Interviewer: The target is an acyl-CoA thioesterase: MAERDTAALEGFPVQLTLPVRWGDMDAFAHVNNTVYFQYFESARIAYFERMGIIEGTPSGAGPILASTQCRFRAPVTYPDTVTVGARIPEVGDDRFRMEYAVWSERLATVAAKGEGVVVSFDYASGSKIPLPEAWRAAIAEIESSQLTG

The starting binder is an antibody Fv, numbered sequentially along each chain: VH: DVQLQESGPSLVKPSQTLSLTCSVTGDSVTSGYWSWIRKFPGNRLEYMGYVYKDGGTNYNPSLKSRISITRDTSKNQYYLDLNSVTTEDTATYYCANLNYGYWGQGTLVTVSA VL: DIVLTQSPATLSVTPGNSVSLSCRASQSILEALHWYQQKSHESPRLLIKAADQRMSGIPSRFSGSGSGTDFTLSINSVETEDFGMYFCQQFYSLPLTFGGGTKLEIK

Backbone model:
Amino acid sequence: MAERDTAALEGFPVQLTLPVRWGDMDAFAHVNNTVYFQYFESARIAYFERMGIIEGTPSGAGPILASTQCRFRAPVTYPDTVTVGARIPEVGDDRFRMEYAVWSERLATVAAKGEGVVVSFDYASGSKIPLPEAWRAAIAEIESSQLTG
Amino acid sequence: DVQLQESGPSLVKPSQTLSLTCSVTGDSVTSGYWSWIRKFPGNRLEYMGYVYKDGGTNYNPSLKSRISITRDTSKNQYYLDLNSVTTEDTATYYCANLNYGYWGQGTLVTVSA
Amino acid sequence: DIVLTQSPATLSVTPGNSVSLSCRASQSILEALHWYQQKSHESPRLLIKAADQRMSGIPSRFSGSGSGTDFTLSINSVETEDFGMYFCQQFYSLPLTFGGGTKLEIK
């Protein structure tokens, strides 16, 4: 097979490939807008698994999605296969910002872009807490895997 | 390197079927979307249809039931049949993979008695 | 069908000057629009994918912008090899459709 241009997901250290399901489409025969947030969630969880923070039920610090948004660029339809990229370009004191991209095999382009803010949360106290140093280290390692040069 | 090459007759009589072949090298016709596009005199481009990797097709409703797009995966080729042509079907015909920008060189087909 | 209206139909320019070509869609197509160049006796060449993504090997003087219904292809400092036809094409819905084209010619 000749090169298929997936360079649009360069810089996304976590990538997850998912089939588009027939049932994801709405009455207008496009993937329902809410499904894109499920794509983002799947990629976010895959990122967290690489960070080592999804194993088990949190009893201390855990991540909470504080906000999320999606920019729809082109409609995805069934049949298709999407690749969802996730990256963390910004890390703050008690939060980090994730970016997502949904690449469509059928369209050969990024069909949607998204972002979300994730806060570190202590479930015992019910409060935001400073980002654990283990999370900072894991993010730095994962994101450094995309350095060029 | 992906290359597409149209082949077929340059002259077709009215009421006949126009049949063209697209030969693909450097990529597989079982991967992605493989289209036929035509360019009329006066520079108007028209999407005719495609065949998708599972063999499914989509046709421009403007061509109604006159069009058929098929493929032969063992030859890595796909085909256009356009039935009942008229002089209005005179155009340069292109095979293309539009999403990756791969186009054949085009072949002029004249429909004339 | 989604109608793409390109303007102007013909654009005369002296090499070295900059130009903008317009494509307007009859309904919102988000960013699902490609730009092509077609020179005489050549097949179309994909310049800009999905409104603003310049294809590999396309000179940086070409850029695309817009979303929804209004799209622009910009060419900074036009060169003599840039003369020819420019088409927009939507991939928002089937059937896929093309604009009527803008002819870029030497002034």

How does it sit?

Designer: Every structure and outcome here is a computed prediction, untested by experiment. Binder residues carry a VH or VL label; the rest are the target's. VL L30, E31 and A32 lie along target residues R71 to A74, and VL D52 forms a salt bridge with R73. VL F91 rests against A74, L107 and T109. VH Y33, N99 and Y100 meet the loop from R106 to A108, while VH D27 pairs with R4 and VH K53 with E105.

Interviewer: Does VL A50H make the binder stick better?

Designer: Yes, predicted binding improves. In CDR-L2, alanine offers only a backbone hydrogen bond to R73. Histidine bonds to R73's backbone and to T109 and packs against both, which probably explains the gain. This becomes the incumbent.

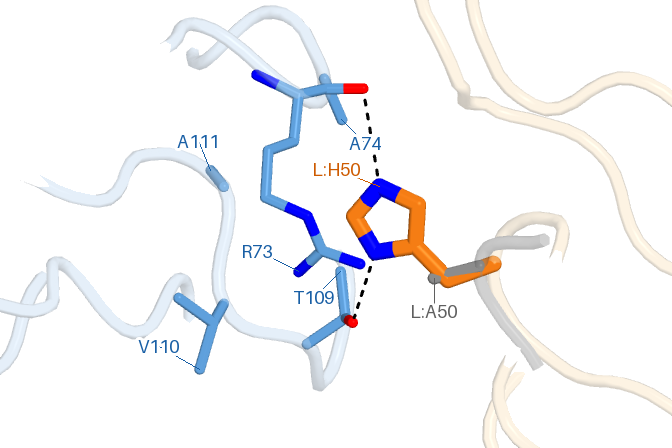
VL A50H beside R73 and T109, with the old side chain gray, the new orange and target residues blue. Dashes in these pictures mark polar contacts in a single prediction; a bond that most other predictions lack is treated as absent in the text.

Interviewer: Is binding diminished in VH Y33S+N99S with VL D52S+F91G?

Designer: Yes, it is predicted to drop sharply, so the incumbent stays. The old residues contact R73, A74 and the stretch from R106 to T109. With smaller replacements no reliable pose emerges, and no single edit can be blamed.

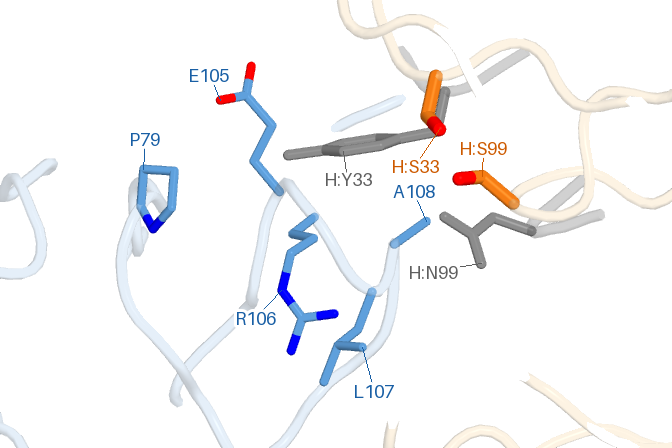
VH N99S+Y33S near R106 and L107, with the variant laid onto the earlier pose.

Interviewer: If the incumbent acquires VH S28L, which way does binding move?

Designer: Probably nowhere; the prediction is flat. Neither serine nor leucine keeps a contact with the target from this CDR-H1 position, and the edit is set aside.

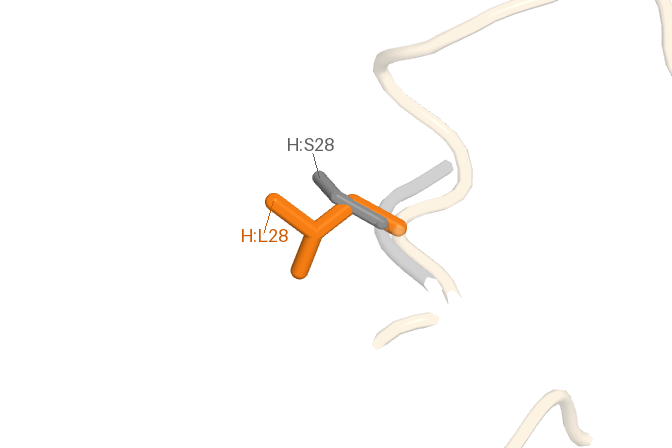
VH S28L, with no target residue near enough to draw.

Interviewer: What is the expected outcome of VL D52S+F91L?

Designer: Likely much impaired, so neither is kept. Serine gives up the R73 salt bridge, and the pose shifts, putting leucine against W22 and G23 rather than the phenylalanine's patch around L107. VH D27 also loses R4. Either edit could be responsible.

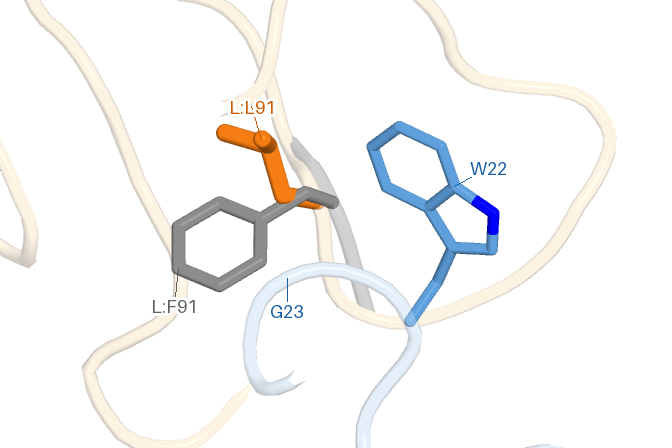
VL F91L near W22 and G23, with the old binder laid onto the new pose.

Interviewer: In which direction does VH D27E+Y33A+Y100F with VL F91D push binding?

Designer: Steeply downward in the prediction; the incumbent holds. The binder docks differently, with VH positions 27 and 100 leaving R4 and VH position 33 leaving R106. VL D91 ends up by W22 and G23. A charge plausibly suits the largely nonpolar A74 and L107 patch poorly, though this round cannot isolate that.

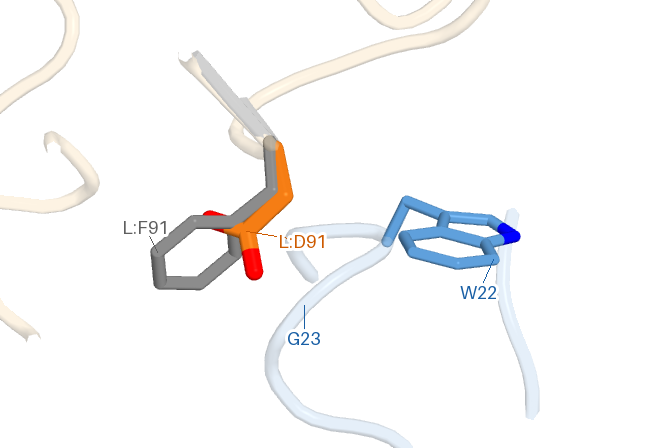
VL F91D near W22 and G23, with the old binder laid onto the new pose.

Interviewer: Were the binder to carry VL A32L, how would it fare?

Designer: Far worse, by prediction, so alanine stays. It sits against A74, whereas leucine only grazes A74, L107 and T109 in a different pose. I infer that this CDR-L1 site lacks room for the larger side chain.

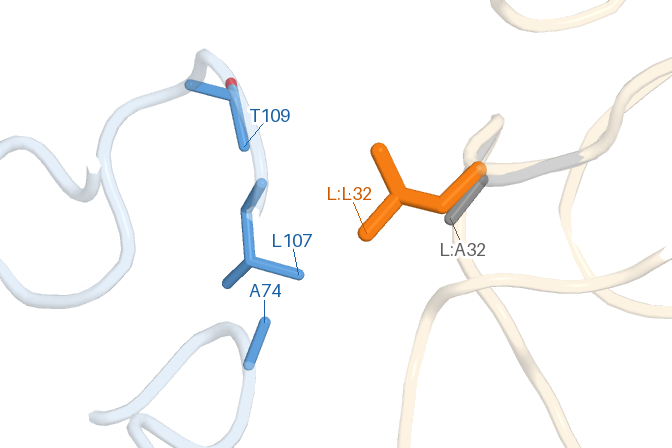
VL A32L near A74, L107 and T109, with the old binder laid onto the new pose.

Interviewer: Does VH Y33E + VL Q53E make it stick better?

Designer: Yes, modelled binding improves, and both carry forward. VH E33 replaces tyrosine's packing against R106 with a salt bridge. VL E53 forms another with R73, which glutamine scarcely reaches. Matching arginines with acids seems to help, although the two contributions cannot be separated.

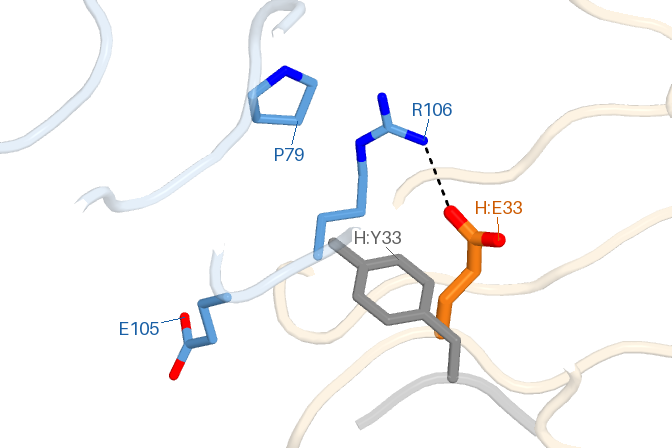
VH Y33E beside P79, E105 and R106.

Interviewer: Is binding diminished in VH G26R with VL A32S+K49L+Y92L?

Designer: Yes, greatly, as computed, and the incumbent stands. The framework residue VL K49 loses its hydrogen bond to A108's backbone, with leucine meeting R4 instead. VL S32 trades A74 packing for a bond to R73's backbone, and VL L92 keeps P75 but loses target H30. VH R26 finds no lasting partner, while neighbouring VH D27 loses its R4 salt bridge. The damage may be cumulative.

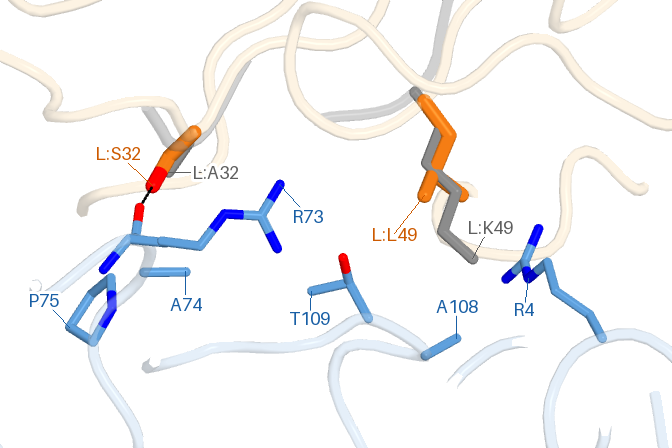
VL K49L+A32S near R4, R73, A74 and A108.

Interviewer: Suppose the incumbent acquires VH S28L+K53R with VL H50A+L96Y. Where does binding go?

Designer: Upward, the prediction says, making this the incumbent. In CDR-H2, lysine reaches only E105; arginine keeps that salt bridge and adds hydrogen bonds to T81 and the backbone of D80. Its broad guanidinium group is a plausible source of the gain, though not isolated. VL A50 gives up histidine's T109 hydrogen bond, and VH L28 and VL Y96 make no stable contact. Elsewhere, VH G26, Y52 and Y100 gain bonds to the target's backbone.

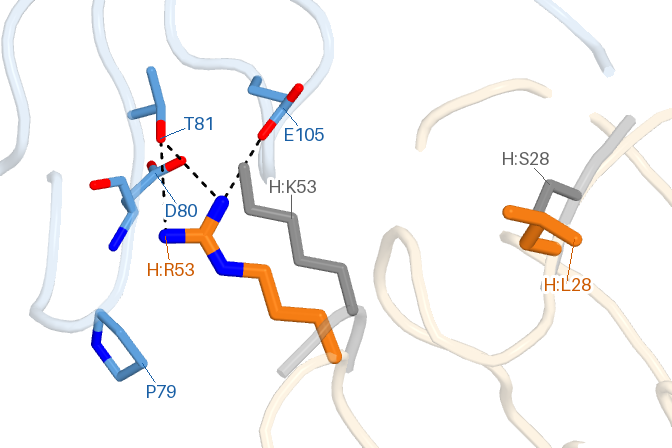
VH K53R+S28L, with P79, D80, T81 and E105 drawn.

Interviewer: What outcome do you expect from VH G26D+E33T with VL A32E+F91I?

Designer: Predicted binding is severely impaired, and the set is dropped. The pose changes, VH D26 loses glycine's backbone bond to A2, and VH T33 swaps the R106 salt bridge for backbone-directed hydrogen bonds. VL E32 gains a salt bridge with R73, but it and VL I91 leave A74. A new charge pair apparently cannot offset the disruption.

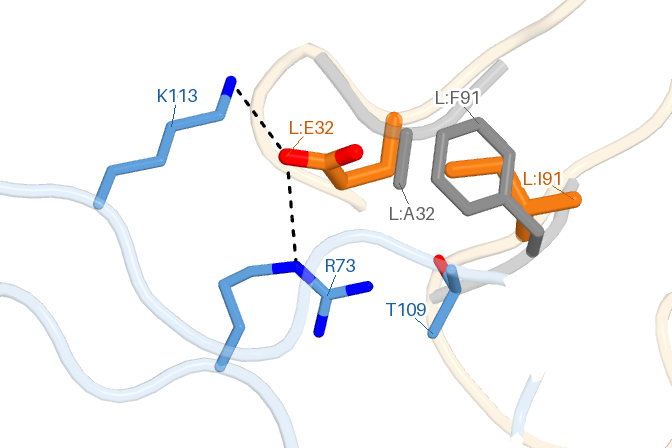
VL A32E+F91I near R73, T109 and K113, with the old binder laid onto the new pose.

Interviewer: Which way does VH R53N + VL L30D push binding?

Designer: Downward, as modelled, so neither stays. The shorter asparagine loses D80, T81 and E105. Aspartate still touches R73 but lacks leucine's nonpolar contact with F72. Both losses may matter, even though VL D52 picks up a salt bridge with R71.

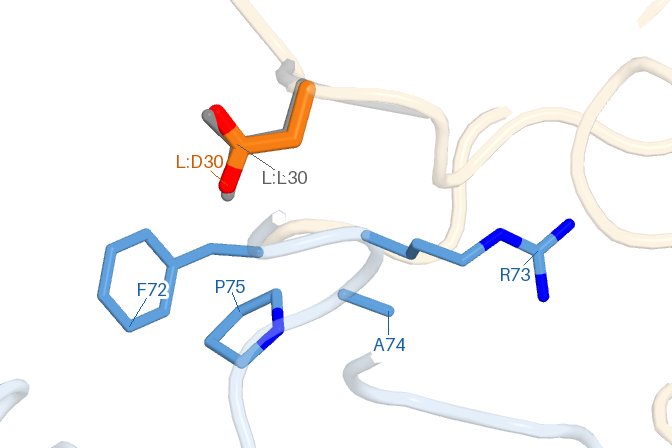
VL L30D beside F72 and R73.

Interviewer: How would a binder carrying VH Y100E + VL F91Y fare?

Designer: It is expected to do worse than the incumbent, which remains. In CDR-H3, glutamate keeps A108 but loses tyrosine's packing and hydrogen bond with E105, perhaps because the acids repel. VL Y91 still meets A74 and L107, though its hydroxyl is not thereby shown to be harmless. VH Y50 also loses its bond to R106, while VL Y96 gains one.

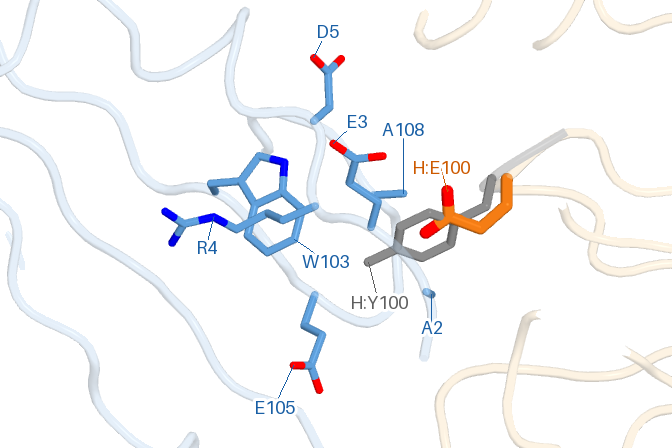
VH Y100E near R4, E105 and A108.

Interviewer: Does VH Y52L+N99S with VL F91L+Y92L make it stick better?

Designer: No, predicted binding is far worse, and the edits are discarded. They remove aromatic rings lying against P79, R106, A74, L107 and P75, along with the asparagine that bonds to R106's backbone. No dependable pose remains to show which loss matters most.

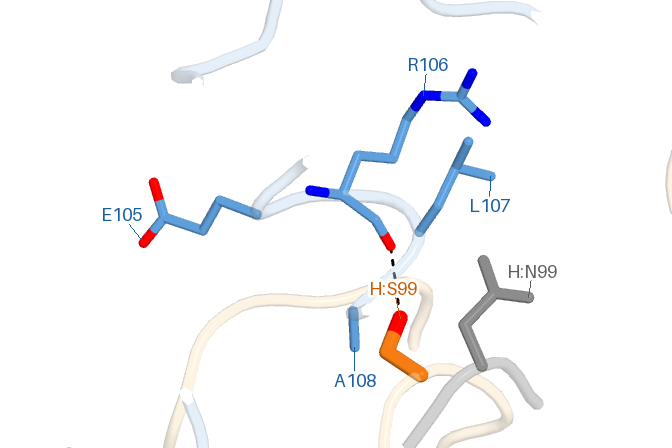
VH N99S near R106 and L107.

Interviewer: Is binding diminished in VH D27L+Y50I+N99I with VL K49Y?

Designer: Yes, computed binding falls, leaving the incumbent in place. Both isoleucines forfeit hydrogen bonds to R106, and VL Y49 loses lysine's bond to A108. VH L27 now touches M1, and VL Y49 lies against R4 and T109, but that packing seems insufficient to repay the lost polar contacts.

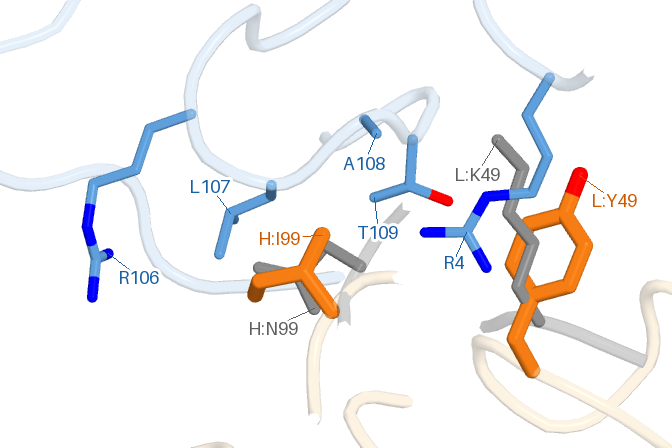
VH N99I + VL K49Y near R4, R106, L107 and A108.

Interviewer: If the incumbent takes on VH R53S + VL A32V, where does binding move?

Designer: Far downward, by prediction, so neither is adopted. Serine loses all of arginine's contacts. Valine still touches A74 but loses the backbone pairing with R73, while VL L30 leaves F72 and VL F91 leaves A74. Crowding would fit the VL A32L result, but the missing arginine may matter as much.

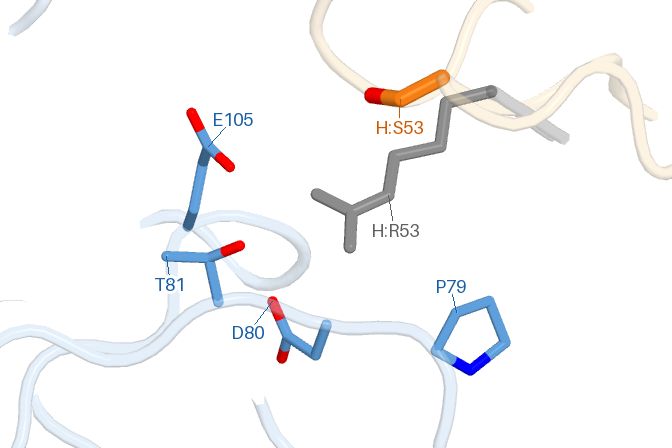
VH R53S near D80, T81 and E105.

Interviewer: Which design comes out best overall?

Designer: The one carrying VH S28L+Y33E+K53R and VL Q53E+L96Y, with VL position 50 back at alanine. It has a confidently modelled interface and is predicted to bind far better than the start: VH: DVQLQESGPSLVKPSQTLSLTCSVTGDLVTSGEWSWIRKFPGNRLEYMGYVYRDGGTNYNPSLKSRISITRDTSKNQYYLDLNSVTTEDTATYYCANLNYGYWGQGTLVTVSA VL: DIVLTQSPATLSVTPGNSVSLSCRASQSILEALHWYQQKSHESPRLLIKAADERMSGIPSRFSGSGSGTDFTLSINSVETEDFGMYFCQQFYSLPYTFGGGTKLEIK

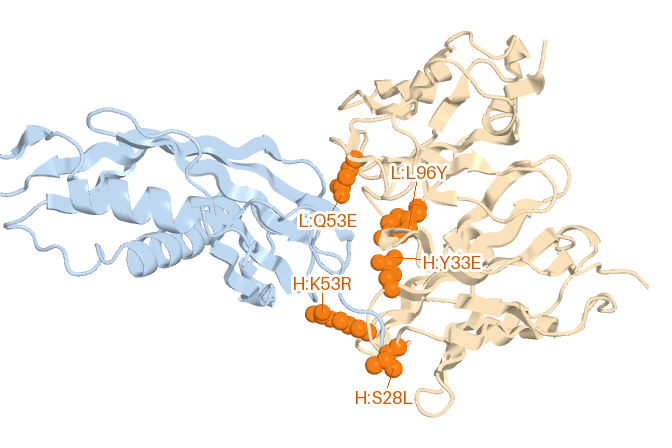
The final complex, with the target pale blue, the binder pale orange and side chains that differ from the start as orange spheres.

Interviewer: So what does this target want from a binder?

Designer: The predictions favor acids facing its arginines: VH E33 at R106, and VL E31 and D52 around R71 and R73. VL E53 arrives in an improving pair, though it finally bonds to T109. They also favor a long, basic donor, VH R53, spanning D80, T81 and E105, and polar groups at VH N99 and VL K49 to hold the target's loop backbone.

Packing comes from VL L30 and the aromatics VL F91, VL Y92, VH Y52 and VH Y100, although that evidence rests on combined edits. Single edits show that histidine can help at VL position 50 and that alanine beats leucine at VL position 32. The predictions argue against adding bulk there, trading hydrogen bonds for greasy contacts, or stripping several interface side chains at once. Every variant replacing VL A32 or VL F91 fares worse.